Q: A phenylalanine sits on one strand of the binding site, just after a pair of arginines. What protein is this, and what is set against it?

A: The target is a DNA mismatch repair protein from Microbacteriaceae, possibly just one domain of it, and the binder is a nanobody. Every structure and every effect on binding here is computed, not measured.

Q: Then here are the sequences, each numbered sequentially, with no antibody numbering scheme.

Target: MRLDLADTAVTRSGLSLIQLHDGLWRICRSTGDVLGYVESERTPGGDRFRAKRYLPTQRRFSPVGEFWRFEDAVSCFRF

Starting nanobody: QVQLVESGGGLVQAGGSLRLSCAASESLSSLGTMGWFRQAPGPEREFVATINLGDGSTYYRNSVKGRFTISRDNAKNTVYLQMNNMKPEDTAVYYCAASRDFMAFTVTEFDYWGQGTQVTVSS

The two are predicted to dock like this:
């Protein structure tokens, strides 16, 4: 059974990025702790990237910001 | 064990609409995530949509954004997939899936699966 097309994780400044689906990435510490997610949306002006933290005790996602560049969205999870 | 039963599949003309239902054998409050996956002829089962049952957050495959909507009815223990403006490439067997984890997104993160319902979009 073909499950999903997650790509190889990419480490950036102590972060691991795992692409879960087209347009969805999980952002982790190198220790494996999940920090949040980046999702993309196609718009007439190009791809838009939305960063969200996951708050496990509250069982919800909290928006961090929206960006035109993937790297800017990922940078929200540094420090 | 959670049993999932899909319904609502069938034949629809391109541009048409169809709504799939997935009834769960227990309360949705006991689950973390539910979603829809689909498999066209070939080995791959692809992500379509998920809903976080804690806060209602939804996520969609890019090719269905703006056309498909995942929703829930807690009173009926049911999750829906409303599919509008359907295209021939939407033709597939659609599977409902569930996990007790609130961060399930990939096929391997879902433990419970329905039997699948065929959706065919004629051109």
């Amino acid at each position: 059974m073909r499950l999903d097309l997650a790509d190889t994780a990419v480490t950036r400044s102590g972060l691991s990025l795992i692409q879960l689906h087209d347009g969805l990435w999980r952002i982790c510490r190198s220790t494996g702790d999940v920090l949040g997610y980046v999702e993309s949306e196609r718009t007439p002006g190009g791809d838009r990237f939305r960063a969200k933290r996951y708050l496990p005790t509250q069982r919800r996602f909290s928006p961090v910001g929206e960006f035109w560049r993937f790297e800017d969205a990922v940078s929200c999870f540094r420090f | 064990q959670v049993q999932l039963v899909e319904s609502g599949g069938g034949l629809v003309q391109a541009g048409g609409s169809l709504r799939l239902s997935c009834a769960a054998s227990e309360s949705l409050s006991s689950l973390g995530t539910m979603g829809w996956f689909r498999q066209a002829p070939g080995p791959e089962r692809e992500f379509v949509a998920t809903i976080n049952l804690g806060d209602g957050s939804t996520y969609y495959r890019n090719s269905v954004k703006g056309r498909f909507t995942i929703s829930r009815d807690n009173a009926k223990n049911t999750v829906y997939l409303q599919m509008n403006n359907m295209k021939p490439e939407d033709t597939a067997v659609y599977y409902c899936a569930a996990s007790r984890d609130f961060m399930a997104f990939t096929v391997t993160e879902f433990d419970y699966w329905g039997q699948g319902t065929q959706v065919t979009v004629s051109s």

How do they meet?

A: Mostly along the target's strands. The binder's CDR2 lies by target Arg60, Phe61, Leu24 and Glu39, while CDR3 reaches target Leu20, Tyr37, Tyr54 and Arg59. Some framework residues join in. Each candidate is made from the best design so far, the parent, and compared with it. All edits are in the binder.

Q: What happens with phenylalanine 102 to methionine and threonine 106 to alanine?

A: The candidate is predicted to bind more weakly, so the parent stays. In CDR3, Met102 keeps the contact with target Arg59 and adds Tyr54, but Ala106 loses the threonine's contacts with target Asp4 and Leu20. That loss may outweigh the gain, though the edits cannot be separated.

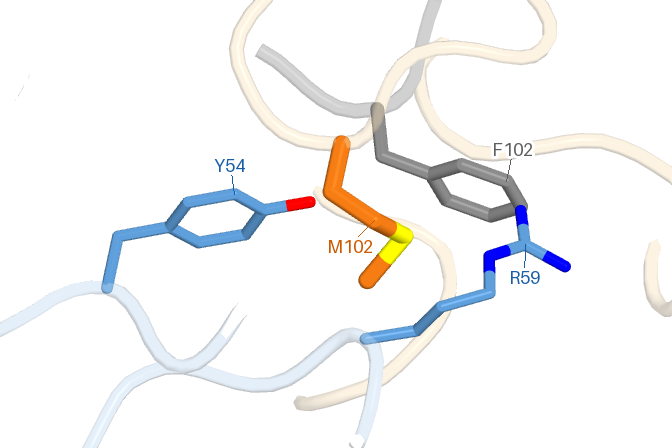
Phenylalanine 102 to methionine near target Tyr54 and Arg59, with the old side chain gray, the new one orange and target residues blue. Dashes in these pictures mark polar contacts in a single prediction; the text counts only contacts that most of the models share.

Q: And threonine 58 to asparagine with tyrosine 59 to tryptophan, in CDR2?

A: These edits are predicted to strengthen binding, and both are carried forward. Tyr59 rests on target Leu24 and Glu39, whereas the larger Trp59 also covers Tyr37, Lys52 and Phe61. Asn58 only grazes target Lys52, where the threonine has no lasting contact. A broad ring plausibly suits this spread of aromatic and aliphatic surfaces, but the pair alone cannot assign credit.

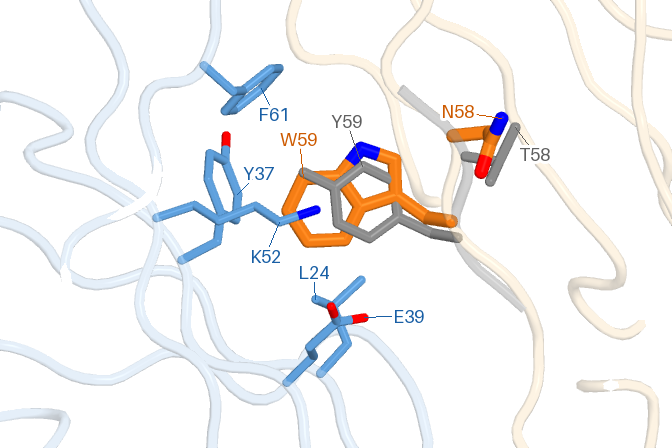
Tyrosine 59 to tryptophan and threonine 58 to asparagine, with target Leu24, Tyr37, Glu39, Lys52 and Phe61.

Q: What about aspartate 55 to glutamate with tryptophan 59 to tyrosine?

A: That is expected to hurt badly, and neither edit is kept. Asp55 in CDR2 lies against target Arg60 and hydrogen-bonds to the backbone of Phe61. Glu55 stays by the arginine but loses the bond, perhaps because it is too long. Tyr59 retains only target Glu39.

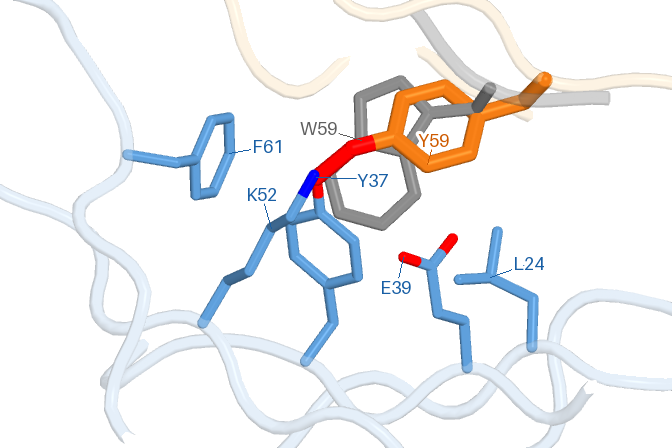
Tryptophan 59 to tyrosine, with target Leu24, Tyr37, Glu39, Lys52 and Phe61.

Q: How does threonine 106 to valine fare?

A: Predicted binding is essentially unchanged, and the parent stands. Both side chains are branched, similar in size and in contact with target Leu20, so the threonine's hydroxyl seems dispensable.

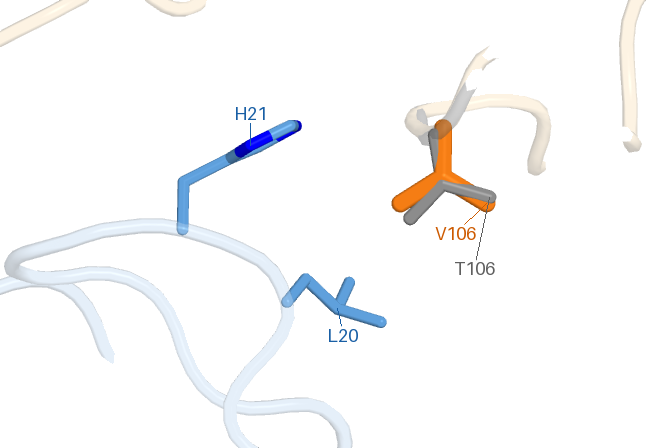
Threonine 106 to valine beside target Leu20 and His21.

Q: What does serine 29 to aspartate do?

A: It is expected neither to help nor to hurt, and is not kept. Neither residue at this CDR1 position holds a contact with the target, so the new charge has no evident partner.

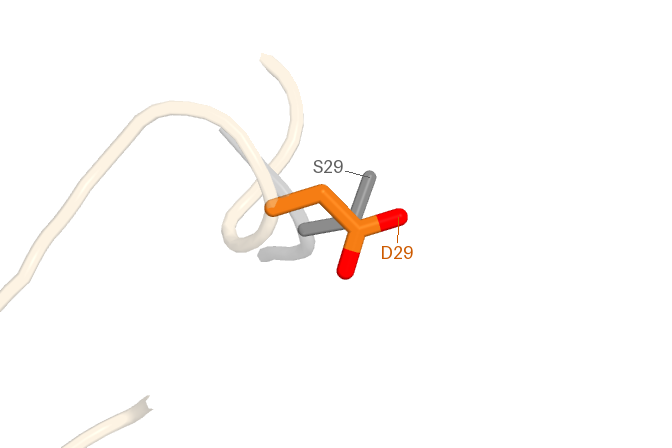
Serine 29 to aspartate, with no target residue close enough to draw.

Q: And tryptophan 59 to tyrosine alone?

A: The edit is predicted to weaken binding, so the tryptophan stays. Tyr59 touches target Glu39 but gives up Leu24, Tyr37, Lys52 and Phe61. Because binder Asn58 is still present, this isolates a benefit of the tryptophan, probably its wider coverage.

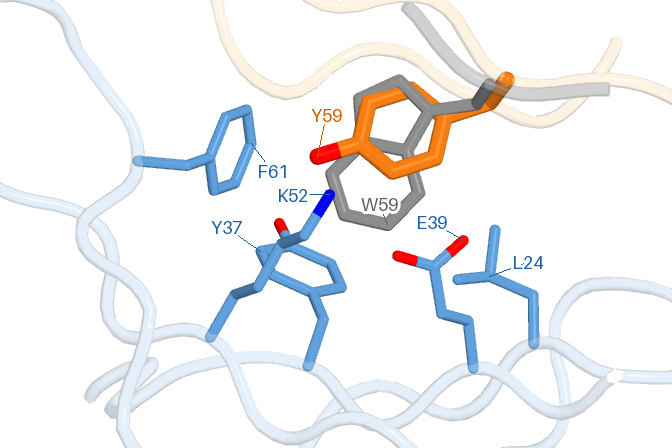
Tryptophan 59 to tyrosine, shown against target Leu24, Tyr37, Glu39, Lys52 and Phe61.

Q: What of aspartate 55 to glutamate with threonine 106 to glutamate?

A: The pair is predicted to destabilize the complex severely and is dropped. In the parent, Asp55 engages target Arg60 and Phe61, and Thr106 meets target Leu20. The candidate cannot be placed reliably on the target, so there are no new contacts to explain the result.

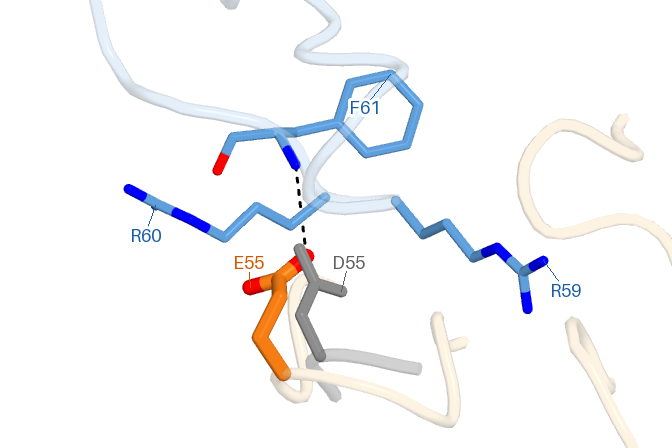
Aspartate 55 to glutamate, with target Arg59, Arg60 and Phe61.

Q: How about serine 57 to isoleucine and phenylalanine 102 to tryptophan?

A: This candidate is predicted to bind more weakly, leaving the parent in place. Ile57 in CDR2 meets target Phe61 just as the serine does, and Trp102 meets target Arg59 just as the phenylalanine does. The extra bulk finds no new partners, but the contacts do not explain the decline.

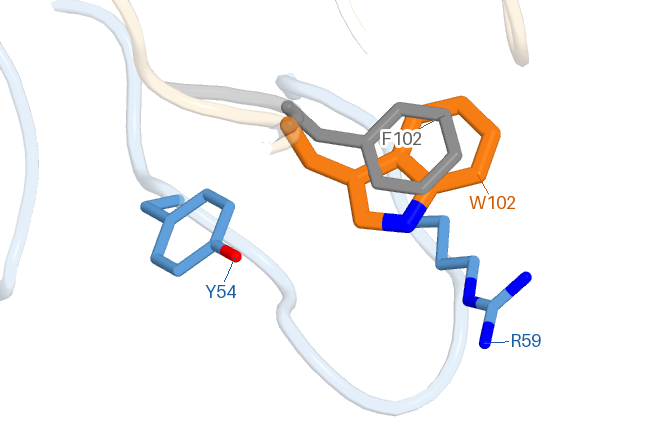
Phenylalanine 102 to tryptophan near target Tyr54 and Arg59.

Q: And phenylalanine 102 to histidine with threonine 106 to glutamate?

A: Together they are expected to hurt, and they are set aside. His102 keeps target Arg59 and adds Tyr54, while Glu106 still lies against target Leu20. A charge beside a leucine may be costly, though the histidine could also be responsible.

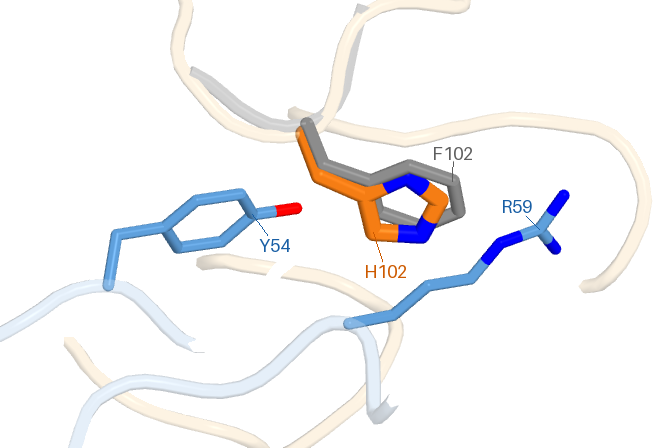
Phenylalanine 102 to histidine beside target Tyr54 and Arg59.

Q: What comes of aspartate 55 to tyrosine?

A: It is predicted to weaken binding greatly, so the aspartate remains. Tyr55 still leans on target Arg60, but the hydrogen bond to the backbone of target Phe61 is gone. Glutamate loses the same bond, which suggests that the spot needs a short acceptor, with negative charge alone not enough.

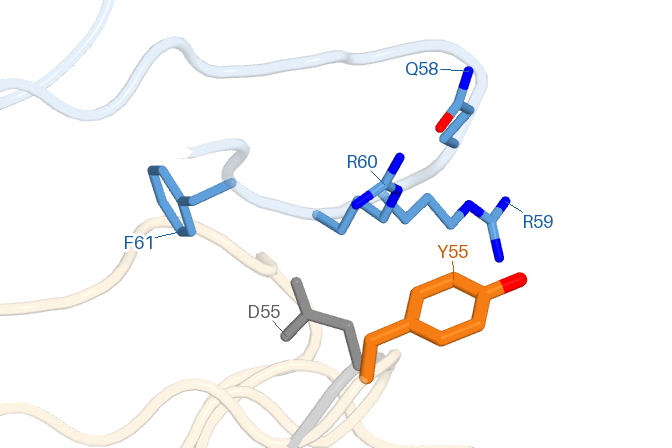
Aspartate 55 to tyrosine, with target Gln58, Arg59, Arg60 and Phe61.

Q: What about phenylalanine 105 to methionine, in CDR3?

A: The candidate is predicted to bind more tightly and becomes the parent. Met105 keeps the phenylalanine's contacts with target Leu20, Leu24 and Tyr37, along with its backbone hydrogen bond to His21. Elsewhere, binder Asn62 gains a hydrogen bond to the backbone of target Asp22, and the backbone of binder Met103 gains one to target Tyr37. A flexible hydrophobic chain may let its neighbors settle better than a rigid ring does.

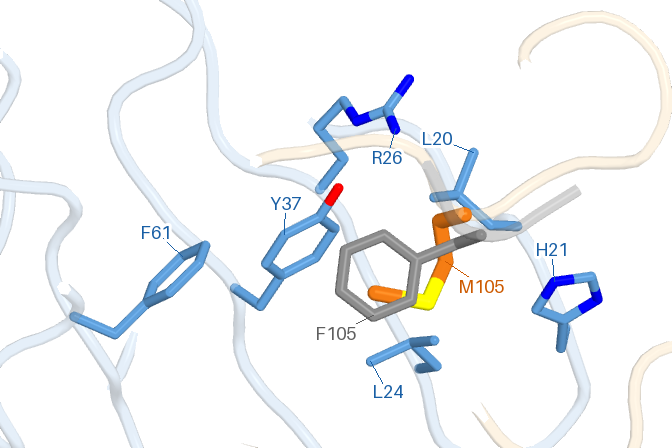
Phenylalanine 105 to methionine among target Leu20, His21, Leu24, Arg26, Tyr37 and Phe61.

Q: And phenylalanine 102 to aspartate?

A: This edit is predicted to stabilize the complex, and it is carried forward. In the parent, Phe102 simply rests against target Tyr54 and Arg59. Asp102 still touches the tyrosine, but also hydrogen-bonds to it and forms a salt bridge with the arginine. A carboxylate appears to suit both partners in a way that the methionine, tryptophan and histidine tried here cannot.

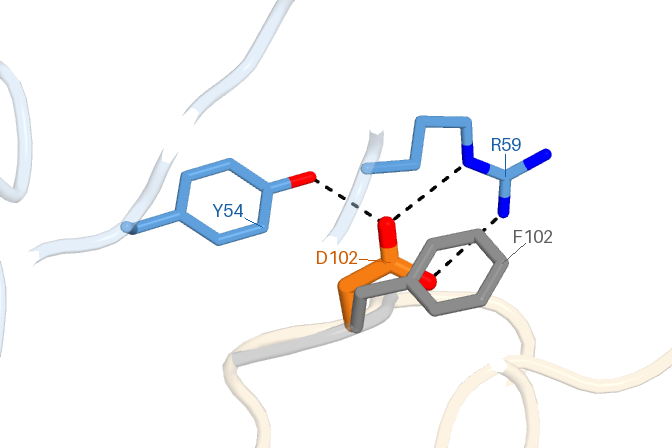
Phenylalanine 102 to aspartate, with target Tyr54 and Arg59.

Q: On this parent, what do aspartate 55 to glutamate and tryptophan 59 to tyrosine do?

A: They are expected to hurt a great deal, and the parent is retained. Glu55 again keeps target Arg60 but loses the bond to the Phe61 backbone. Tyr59 this time reaches target Leu24, Tyr37, Glu39 and Lys52, yet misses Phe61, which the tryptophan touches. Both edits thus give up a link to the same target residue, which may be the cause.

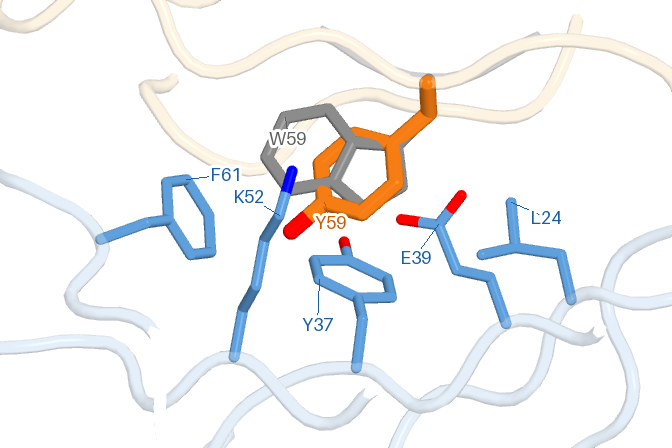
Tryptophan 59 to tyrosine amid target Leu24, Tyr37, Glu39, Lys52 and Phe61.

Q: How does glycine 54 to leucine turn out?

A: Predicted binding stays about level, so the glycine is kept. It has no persistent contact from its place in CDR2, whereas Leu54 reaches target Arg59. An added contact evidently need not be a useful one.

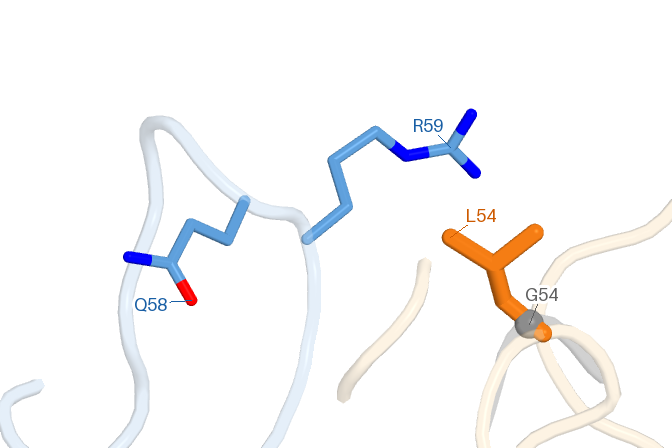
Glycine 54 to leucine near target Gln58 and Arg59.

Q: What about aspartate 102 to proline with methionine 105 to serine?

A: The candidate is predicted to bind far more weakly and is discarded. Pro102 loses the salt bridge and hydrogen bond, only brushing target Tyr54, Arg59 and Phe61. Ser105 hydrogen-bonds to target His21 but leaves Leu20, Leu24 and Tyr37 without the methionine's cover. Binder Phe47 also loses target Leu24, and binder Trp59 loses target Lys52. Either edit could account for much of the damage.

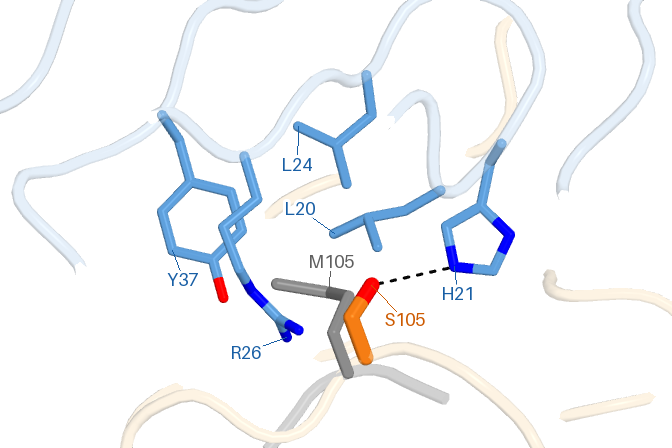
Methionine 105 to serine, with target Leu20, His21, Leu24, Arg26 and Tyr37.

Q: And asparagine 52 to histidine, in CDR2?

A: No real change in binding is predicted, and the parent stays. Both residues touch target Phe61. The backbone of binder Leu31 gains a hydrogen bond to target Arg59, with no apparent net benefit.

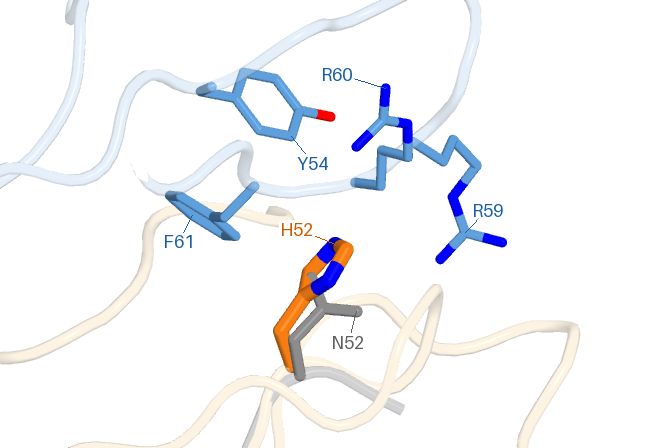
Asparagine 52 to histidine near target Tyr54, Arg59, Arg60 and Phe61.

Q: What happens with asparagine 52 to valine and threonine 106 to valine?

A: The pair is predicted to strengthen binding, and both edits are carried forward. The partners stay the same, target Phe61 for binder position 52 and target Leu20 for position 106, but a nonpolar side chain now faces each hydrophobic residue. Val106 alone is neutral in an earlier parent, which hints at Val52, but that edit is not tested separately.

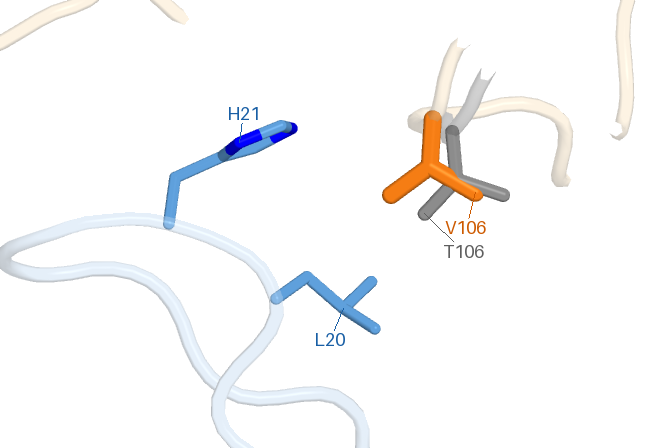
Threonine 106 to valine, with target Leu20 and His21.

Q: How about valine 106 to isoleucine?

A: It is expected to make little difference, so the valine remains. Ile106 meets the same target Leu20, and its extra carbon finds no new partner.

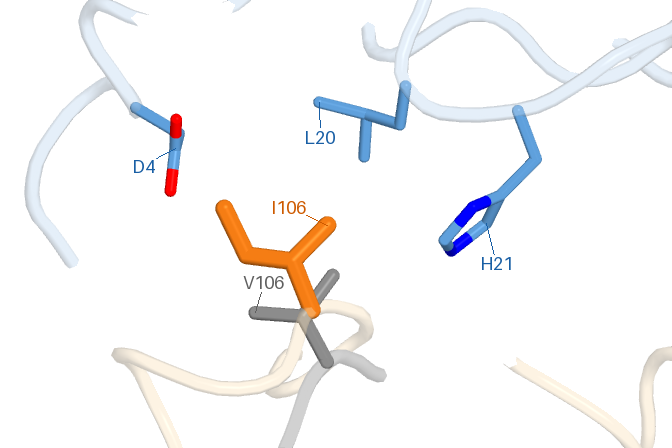
Valine 106 to isoleucine near target Asp4, Leu20 and His21.

Q: And tryptophan 59 to tyrosine with valine 106 to phenylalanine?

A: These edits are predicted to destabilize the complex sharply and are not kept. In the parent, Trp59 spans target Leu24, Tyr37, Lys52 and Phe61, and Val106 touches target Leu20. The candidate has no dependable modelled arrangement, so its contacts cannot be read. Tyrosine at 59 is already unfavorable alone, and the bulky Phe106 may add to that.

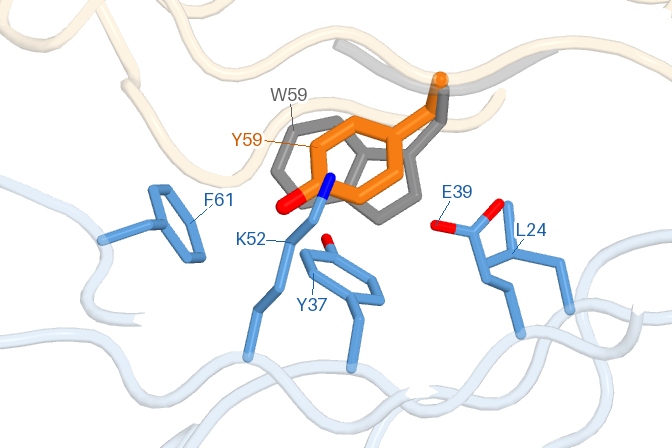
Tryptophan 59 to tyrosine, laid onto the earlier design's pose, with target Leu24, Tyr37, Glu39, Lys52 and Phe61.

Q: Which design comes out best overall?

A: The one carrying Val52, Asn58, Trp59, Asp102, Met105 and Val106. It is predicted to bind far more tightly than the starting nanobody, and its interface is modelled with confidence.

Final nanobody: QVQLVESGGGLVQAGGSLRLSCAASESLSSLGTMGWFRQAPGPEREFVATIVLGDGSNWYRNSVKGRFTISRDNAKNTVYLQMNNMKPEDTAVYYCAASRDDMAMVVTEFDYWGQGTQVTVSS

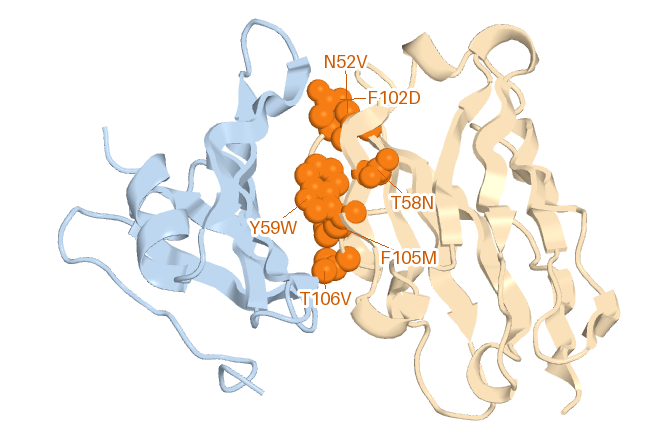
The whole final complex, with the target pale blue, the binder pale orange and the side chains that differ from the start as orange spheres.

Q: So what does this target want from a binder?

A: The predictions favor surrounding target Phe61 from CDR2. That means a short aspartate at binder position 55 to bond with its backbone, a tryptophan at 59 spanning it and target Leu24, Tyr37 and Lys52, and probably a valine at 52.

In CDR3, they favor an aspartate at 102 for target Tyr54 and Arg59, a flexible hydrophobic methionine at 105 for target Leu20, Leu24 and Tyr37, and a modest branched side chain at 106. Binder Phe47, Asn62, Lys65, Met103 and Glu109 also contribute contacts, though no edit tests them.

The predictions argue against lengthening or enlarging binder position 55 and against tyrosine at 59. Less certainly, since these come only in pairs, they also disfavor proline at 102, serine at 105, and alanine, glutamate or phenylalanine at 106.